Nanobody edits against a betaproteobacterial PilZ domain

The site on this PilZ domain-containing protein from Betaproteobacteria posed a problem of mixed chemistry. Built mostly from strands, it placed nonpolar side chains and a tyrosine among acidic residues, so a binder had to cover greasy surface without burying a charge unpaired. All structures and binding effects described here were computed, not measured.

The target sequence was: MRERRRNHRFNLQGKVLLELGGQRFEFPAADISVSGVGVMLDVAVLGAKPSGAVGICTIESPDLACPVEAYVSVMRIRRVGHQHLVGLRFESISDEQLQVIQAYESLLRARSAKRAAGPVSST

The starting nanobody was: QVQLVESGGGLVQAGGSLRLSCAASGRPRRISTVGWFRQAPGKEREIVGAIDVYLDRTYYADSVRGRVTISRDYAQNTVYLQMNSLKPEDTAVYYCAADVKITRTVPTSPEDYDYWGQGTQVTVSS

Co-folded model of the target and the binder:
Amino acid sequence: MRERRRNHRFNLQGKVLLELGGQRFEFPAADISVSGVGVMLDVAVLGAKPSGAVGICTIESPDLACPVEAYVSVMRIRRVGHQHLVGLRFESISDEQLQVIQAYESLLRARSAKRAAGPVSST
Amino acid sequence: QVQLVESGGGLVQAGGSLRLSCAASGRPRRISTVGWFRQAPGKEREIVGAIDVYLDRTYYADSVRGRVTISRDYAQNTVYLQMNSLKPEDTAVYYCAADVKITRTVPTSPEDYDYWGQGTQVTVSS
């Protein structure tokens, strides 16, 4: 049985700069929510015992009004072909930066509502 | 909002040890760094040491290096300052302070810290 996500994730274009264990990485962003960001990577790149590791991420995306910065932990790892979709959970994020994510989510919900209603109505 | 409360201060003989506690409440998960500062009579407030609570990065002032250790209890949102080999010169009011900004280096100036405790007196007798 497939486990449900706690928060709806939205597709995100851009990159995630991750500082973890004294090393710096850059990965393509996959998705985002108010609780975290997903990245596509080969999890072996993160070294031994990546789950639970804490670092700093910076999310840079044309879809966001400005970069988002947070303390993150490496969470659920899901295999996708030859790579993994790795969830980075926000351990600490400012209210201001959380609002950047919420604004993006609101924009996408508004676009989805317009497409669902988009057929020309009889006027 | 973050509230900080220090405890564990008191009178101790030179060469002794004390452990100070800094308990955080309100929004403690917002805290990125806890700093310990001290102020002796007639002197400016100076850093003793600090810890980034997510990354476990520490800083210790030269005047106390080798004699103090900062540790934390995640479950109780508490940071400790263990002080050993105390000297009369360590007599001061000790403050804990919290920074809620993400930083790449441990902040060491009082101006970098947003929230402060009321302080606890440490007196080291000769």

Numbering is sequential along each chain, without an antibody scheme. In the starting model, binder S32, D52, Y54, L55 and I102 surrounded target Y71. Binder R27 formed a salt bridge with target D95, binder R29 with target E91, and binder R104 with target E19 and E69. This design was the first lead. All edits were to the binder, and each round was compared with the current lead.

Round 1 made R27K+R30Y+D52E, and predicted binding was reduced. In CDR1, K27 kept the salt bridge to target D95, while Y30 left target S94 to touch and hydrogen-bond with D95. In CDR2, E52 retained the hydrogen bond to target Y71 and also lay against it. These contacts did not explain the decline.

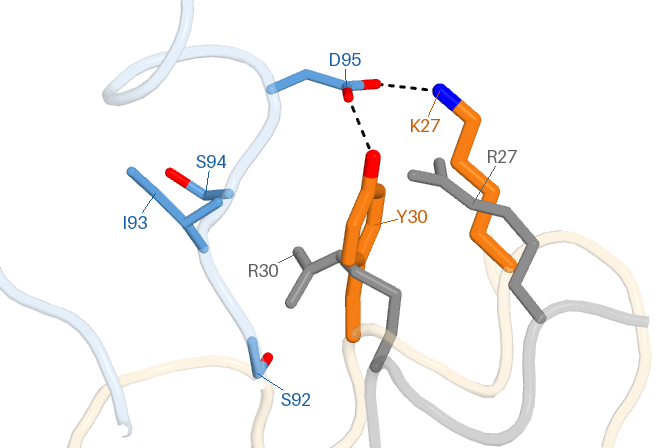
R30Y and R27K near target S92, I93, S94 and D95, with old side chains gray, new ones orange and target residues blue. Dashes in these pictures mark polar contacts in a single prediction; the text counts only contacts that most of the models share.

Round 2, R29K+V100L, improved predicted binding. K29 in CDR1 gave up the salt bridge to target E91 but kept its backbone hydrogen bond to target S92. Position 100 in CDR3 made no lasting contact as either residue, while binder D52 gained packing against target Y71. The benefit may have been indirect, perhaps through loop shape. Both edits entered the current lead.

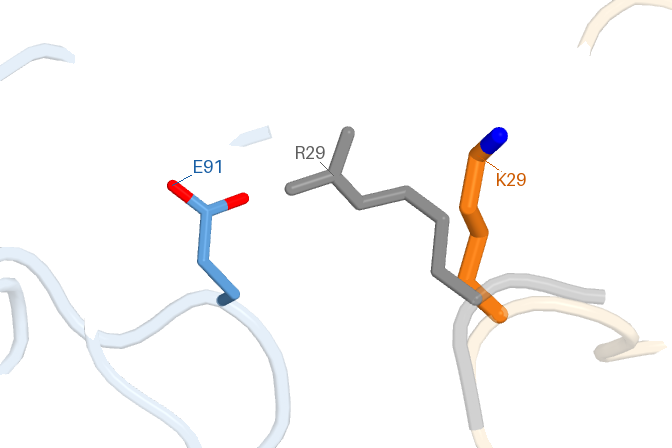
R29K beside target E91.

With D52Y+L55F in round 3, predicted binding fell sharply, and the complex could not be modelled reliably. In the current lead, D52 had hydrogen-bonded to target Y71, and its CDR2 neighbor L55 had rested on target V54, G55, I56 and Y71. Two added rings may have overcrowded that patch.

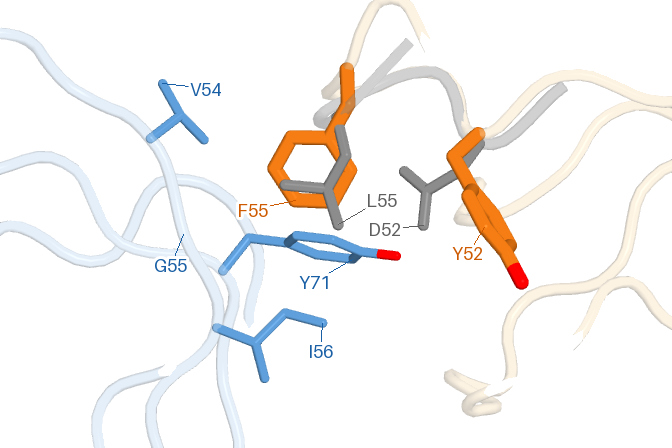
L55F and D52Y, overlaid on the earlier design's pose, with target V54, G55, I56 and Y71.

Round 4 combined K29R+S32N+L100V and reduced predicted binding. R29 only grazed target S92, where K29 had made a backbone hydrogen bond. N32 in CDR1 stayed against target Y71 and added its own hydrogen bond to S92, and V100 remained off the interface. The new bond was not enough to offset a set that also undid round 2.

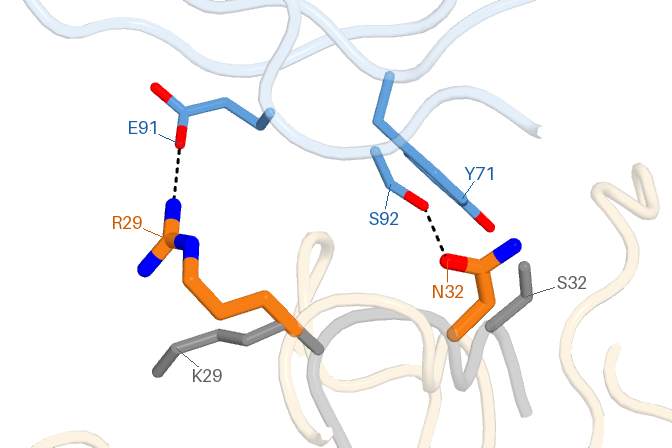
S32N and K29R with target Y71, E91 and S92.

D52K+Y54S+R104K followed in round 5, with a large reduction in predicted binding and no dependable placement of the nanobody. The edits reversed a charge beside target Y71, removed the CDR2 ring that had covered target Y71, E91 and S92, and replaced the CDR3 arginine that had bridged target E19 and E69. Any of these could have been responsible.

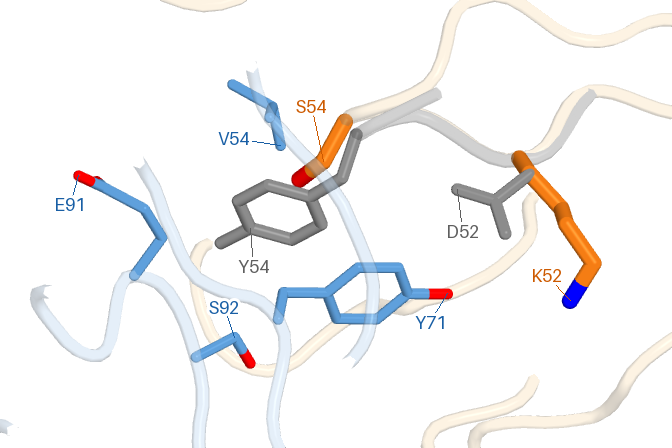
Y54S and D52K, overlaid on the earlier design's pose, with target V54, Y71, E91 and S92.

In round 6, D52E+L55Y greatly reduced predicted binding, leaving the binding mode uncertain. Both positions had touched target Y71. Glutamate at 52 had been able to hold its hydrogen bond in round 1, so suspicion fell more on Y55, the second aromatic tried where leucine had fitted against target G55 and I56. Neither aromatic was tested alone.

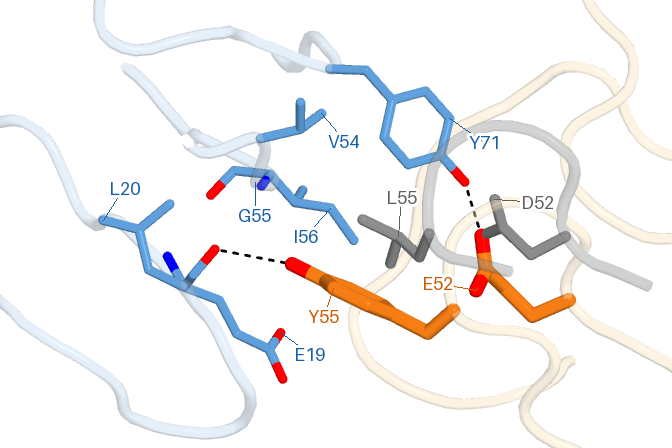
L55Y and D52E with target E19, L20, V54, G55, I56 and Y71.

Round 7 introduced D52N+D99S, and predicted binding improved. N52 preserved the hydrogen bond to target Y71, though not the packing, and position 99 in CDR3 had no persistent contact before or after. Binder R57 gained a salt bridge to target E19, and the backbone of binder T103 hydrogen-bonded to target Y71. Binder Y54 took over from L55 in touching target V54. Removing two negative charges plausibly suited this acidic site, and both edits were carried forward.

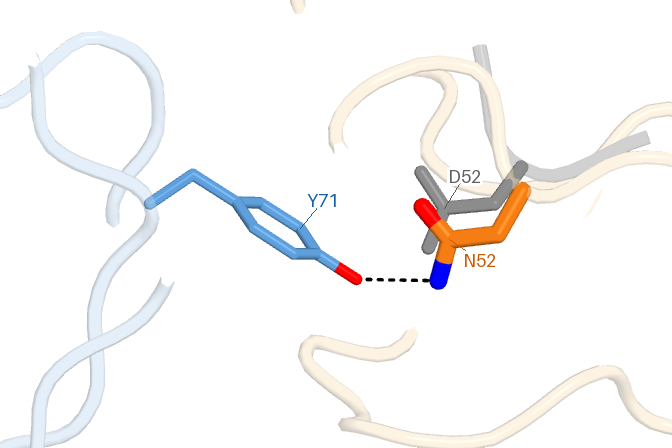
D52N beside target Y71.

L100V+R104P, in round 8, reduced predicted binding. P104 still touched target I56 but lost arginine's salt bridges to target E19 and E69 and its hydrogen bond to target T58. Binder R30 also lost the salt bridge it had by then formed with target D95. V100 again made no stable contact. The missing charge pairs were a likely cause, though the valine could have contributed.

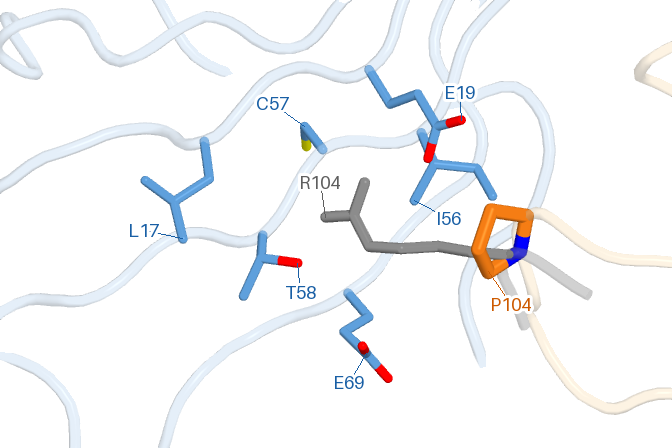
R104P with target L17, E19, I56, C57, T58 and E69.

Round 9 tried R30S+Y54M, and predicted binding dropped steeply. S30 gave up the salt bridge to target D95 and merely brushed target S92. M54 kept target Y71 and S92 but lost target V54 and E91. Binder L55 also came away from target G55 and I56, and binder R57 from target E19, suggesting that CDR2 as a whole had loosened.

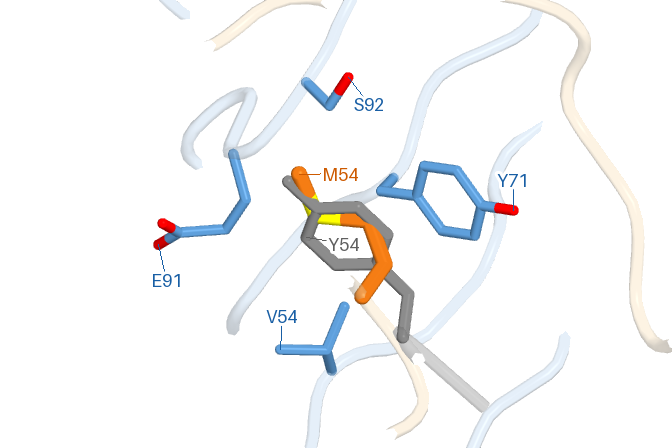
Y54M with target V54, Y71, E91 and S92.

After R27K+N52W in round 10, predicted binding was much reduced, and no trustworthy complex emerged. R27 had only a marginal contact with target D95 in the current lead, whereas N52 had hydrogen-bonded to target Y71. Tryptophan's bulk at that central position seemed the likelier cause.

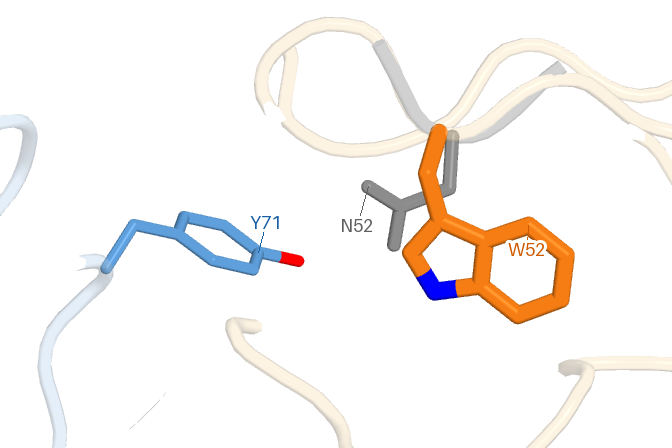
N52W beside target Y71.

Round 11 made Y54W+R104Y, which reduced predicted binding. W54 still covered target Y71, E91 and S92 but lost target V54. Y104 lay against target E19 and I56, without arginine's salt bridges or its hydrogen bond to target T58. In CDR1, K29 regained its backbone hydrogen bond to target S92, and R30 traded the target D95 salt bridge for contact with target S94. A neutral ring at 104 was probably a poor substitute for a charge between glutamates.

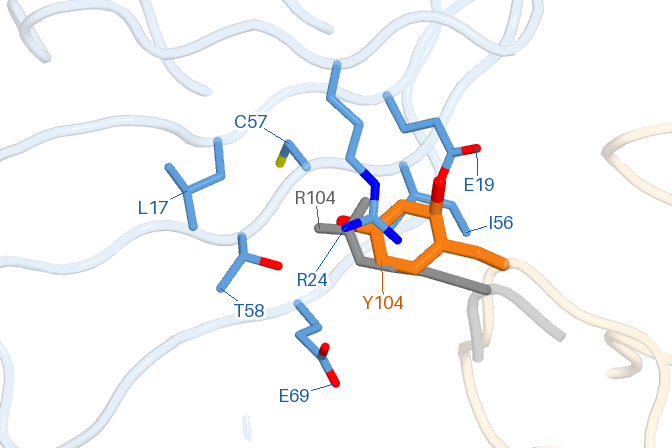
R104Y with target L17, E19, R24, I56, C57, T58 and E69.

For Y54F+I102Y in round 12, the reduction in predicted binding was large, and the nanobody's position was unresolved. I102 in CDR3 had sat against target E69, A70, Y71 and S92, where tyrosine may have been too big. F54 lacked the hydroxyl of a tyrosine that had hydrogen-bonded to the target E91 backbone in the starting model, although that bond was absent from the current lead.

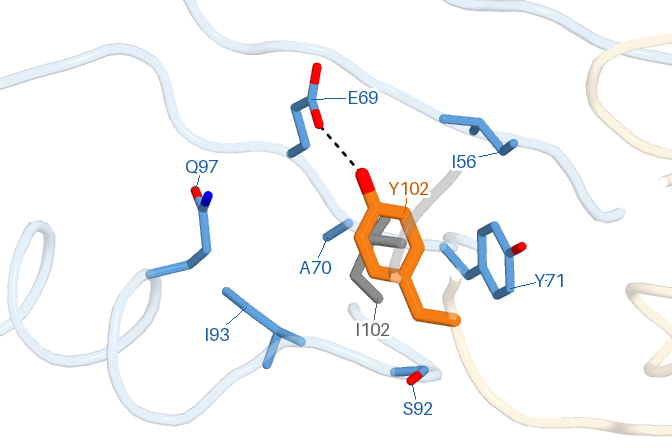
I102Y with target I56, E69, A70, Y71, S92, I93 and Q97.

Round 13, Y54L+R57Q+R104K, strongly reduced predicted binding and gave no credible docking. It removed the ring over target Y71 and changed both arginines that had paired with target E19. Glutamine has no charge, and lysine is less able than arginine to engage several partners at once. The individual costs could not be separated.

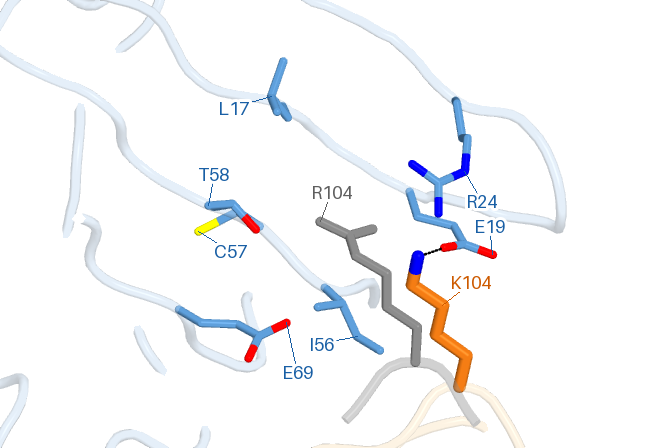
R104K with target L17, E19, R24, I56, C57, T58 and E69.

Round 14 brought P28A+I102V+S109R and an improvement in predicted binding. The smaller V102 kept target E69, A70 and Y71 and exchanged target S92 for I56. Positions 28 in CDR1 and 109 in CDR3 had no sustained contact in either form. Binder R30 moved from target D95 to hydrogen-bond with target S92 and touch S94, while binder Y54 lost target V54. Better fit, altered loop flexibility or added positive charge could each have helped. All three edits joined the current lead.

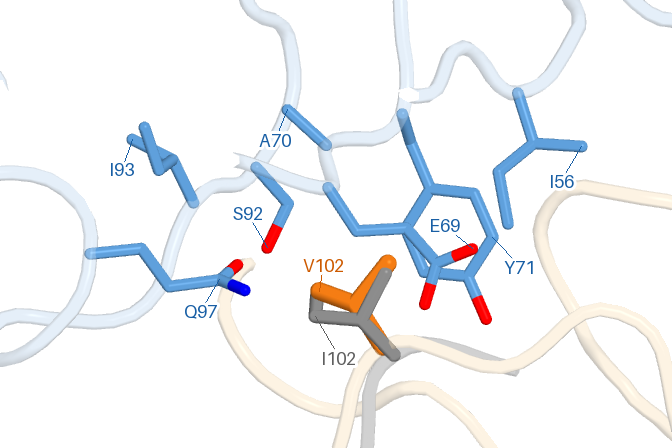
I102V with target I56, E69, A70, Y71, S92, I93 and Q97.

In round 15, K29R+L100V reduced predicted binding. R29 restored the salt bridge to target E91, which K29 had only skimmed, and binder Y54 regained target V54. V100 stayed clear of the target. The contacts did not account for the loss, but it mirrored round 2: K29 with L100 was preferred in both backgrounds.

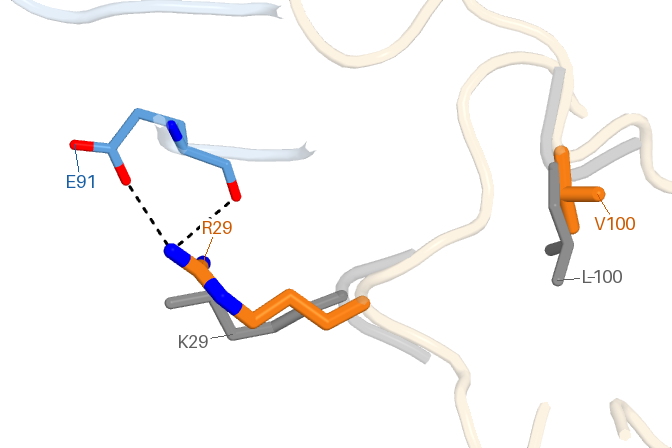
K29R and L100V, shown with target E91.

The best design overall came from round 14 and carried P28A+R29K+D52N+D99S+V100L+I102V+S109R. Its predicted binding was greatly improved over the start, and its interface was modelled with confidence.

Its sequence was: QVQLVESGGGLVQAGGSLRLSCAASGRAKRISTVGWFRQAPGKEREIVGAINVYLDRTYYADSVRGRVTISRDYAQNTVYLQMNSLKPEDTAVYYCAASLKVTRTVPTRPEDYDYWGQGTQVTVSS

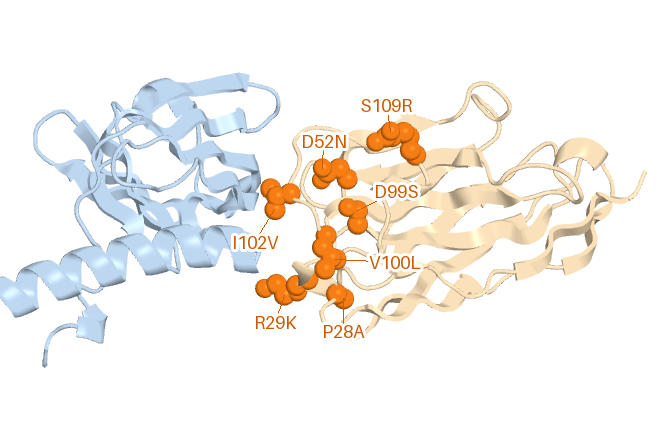
The whole final complex, with the target pale blue, the binder pale orange and side chains that differ from the start as orange spheres.

The predictions favored a close fit around target Y71: hydrogen bonds from binder S32, N52 and the T103 backbone, with packing from tyrosine at 54, leucine at 55 and a compact aliphatic residue at 102. They also favored arginines facing the acids, with binder R104 spanning target E19 and E69, binder R57 supporting it at E19, and binder R27 reaching target D95. Binder R30 covered target S92 to S94. Binder K29 with L100 was preferred even at the cost of a salt bridge to target E91.

Every variant that placed an aromatic at binder position 52, 55 or 102, or replaced binder Y54 or R104, had reduced predicted binding. Because edits always came in groups, these are patterns rather than isolated effects, but they argue against crowding target Y71 or withdrawing arginine from the glutamates.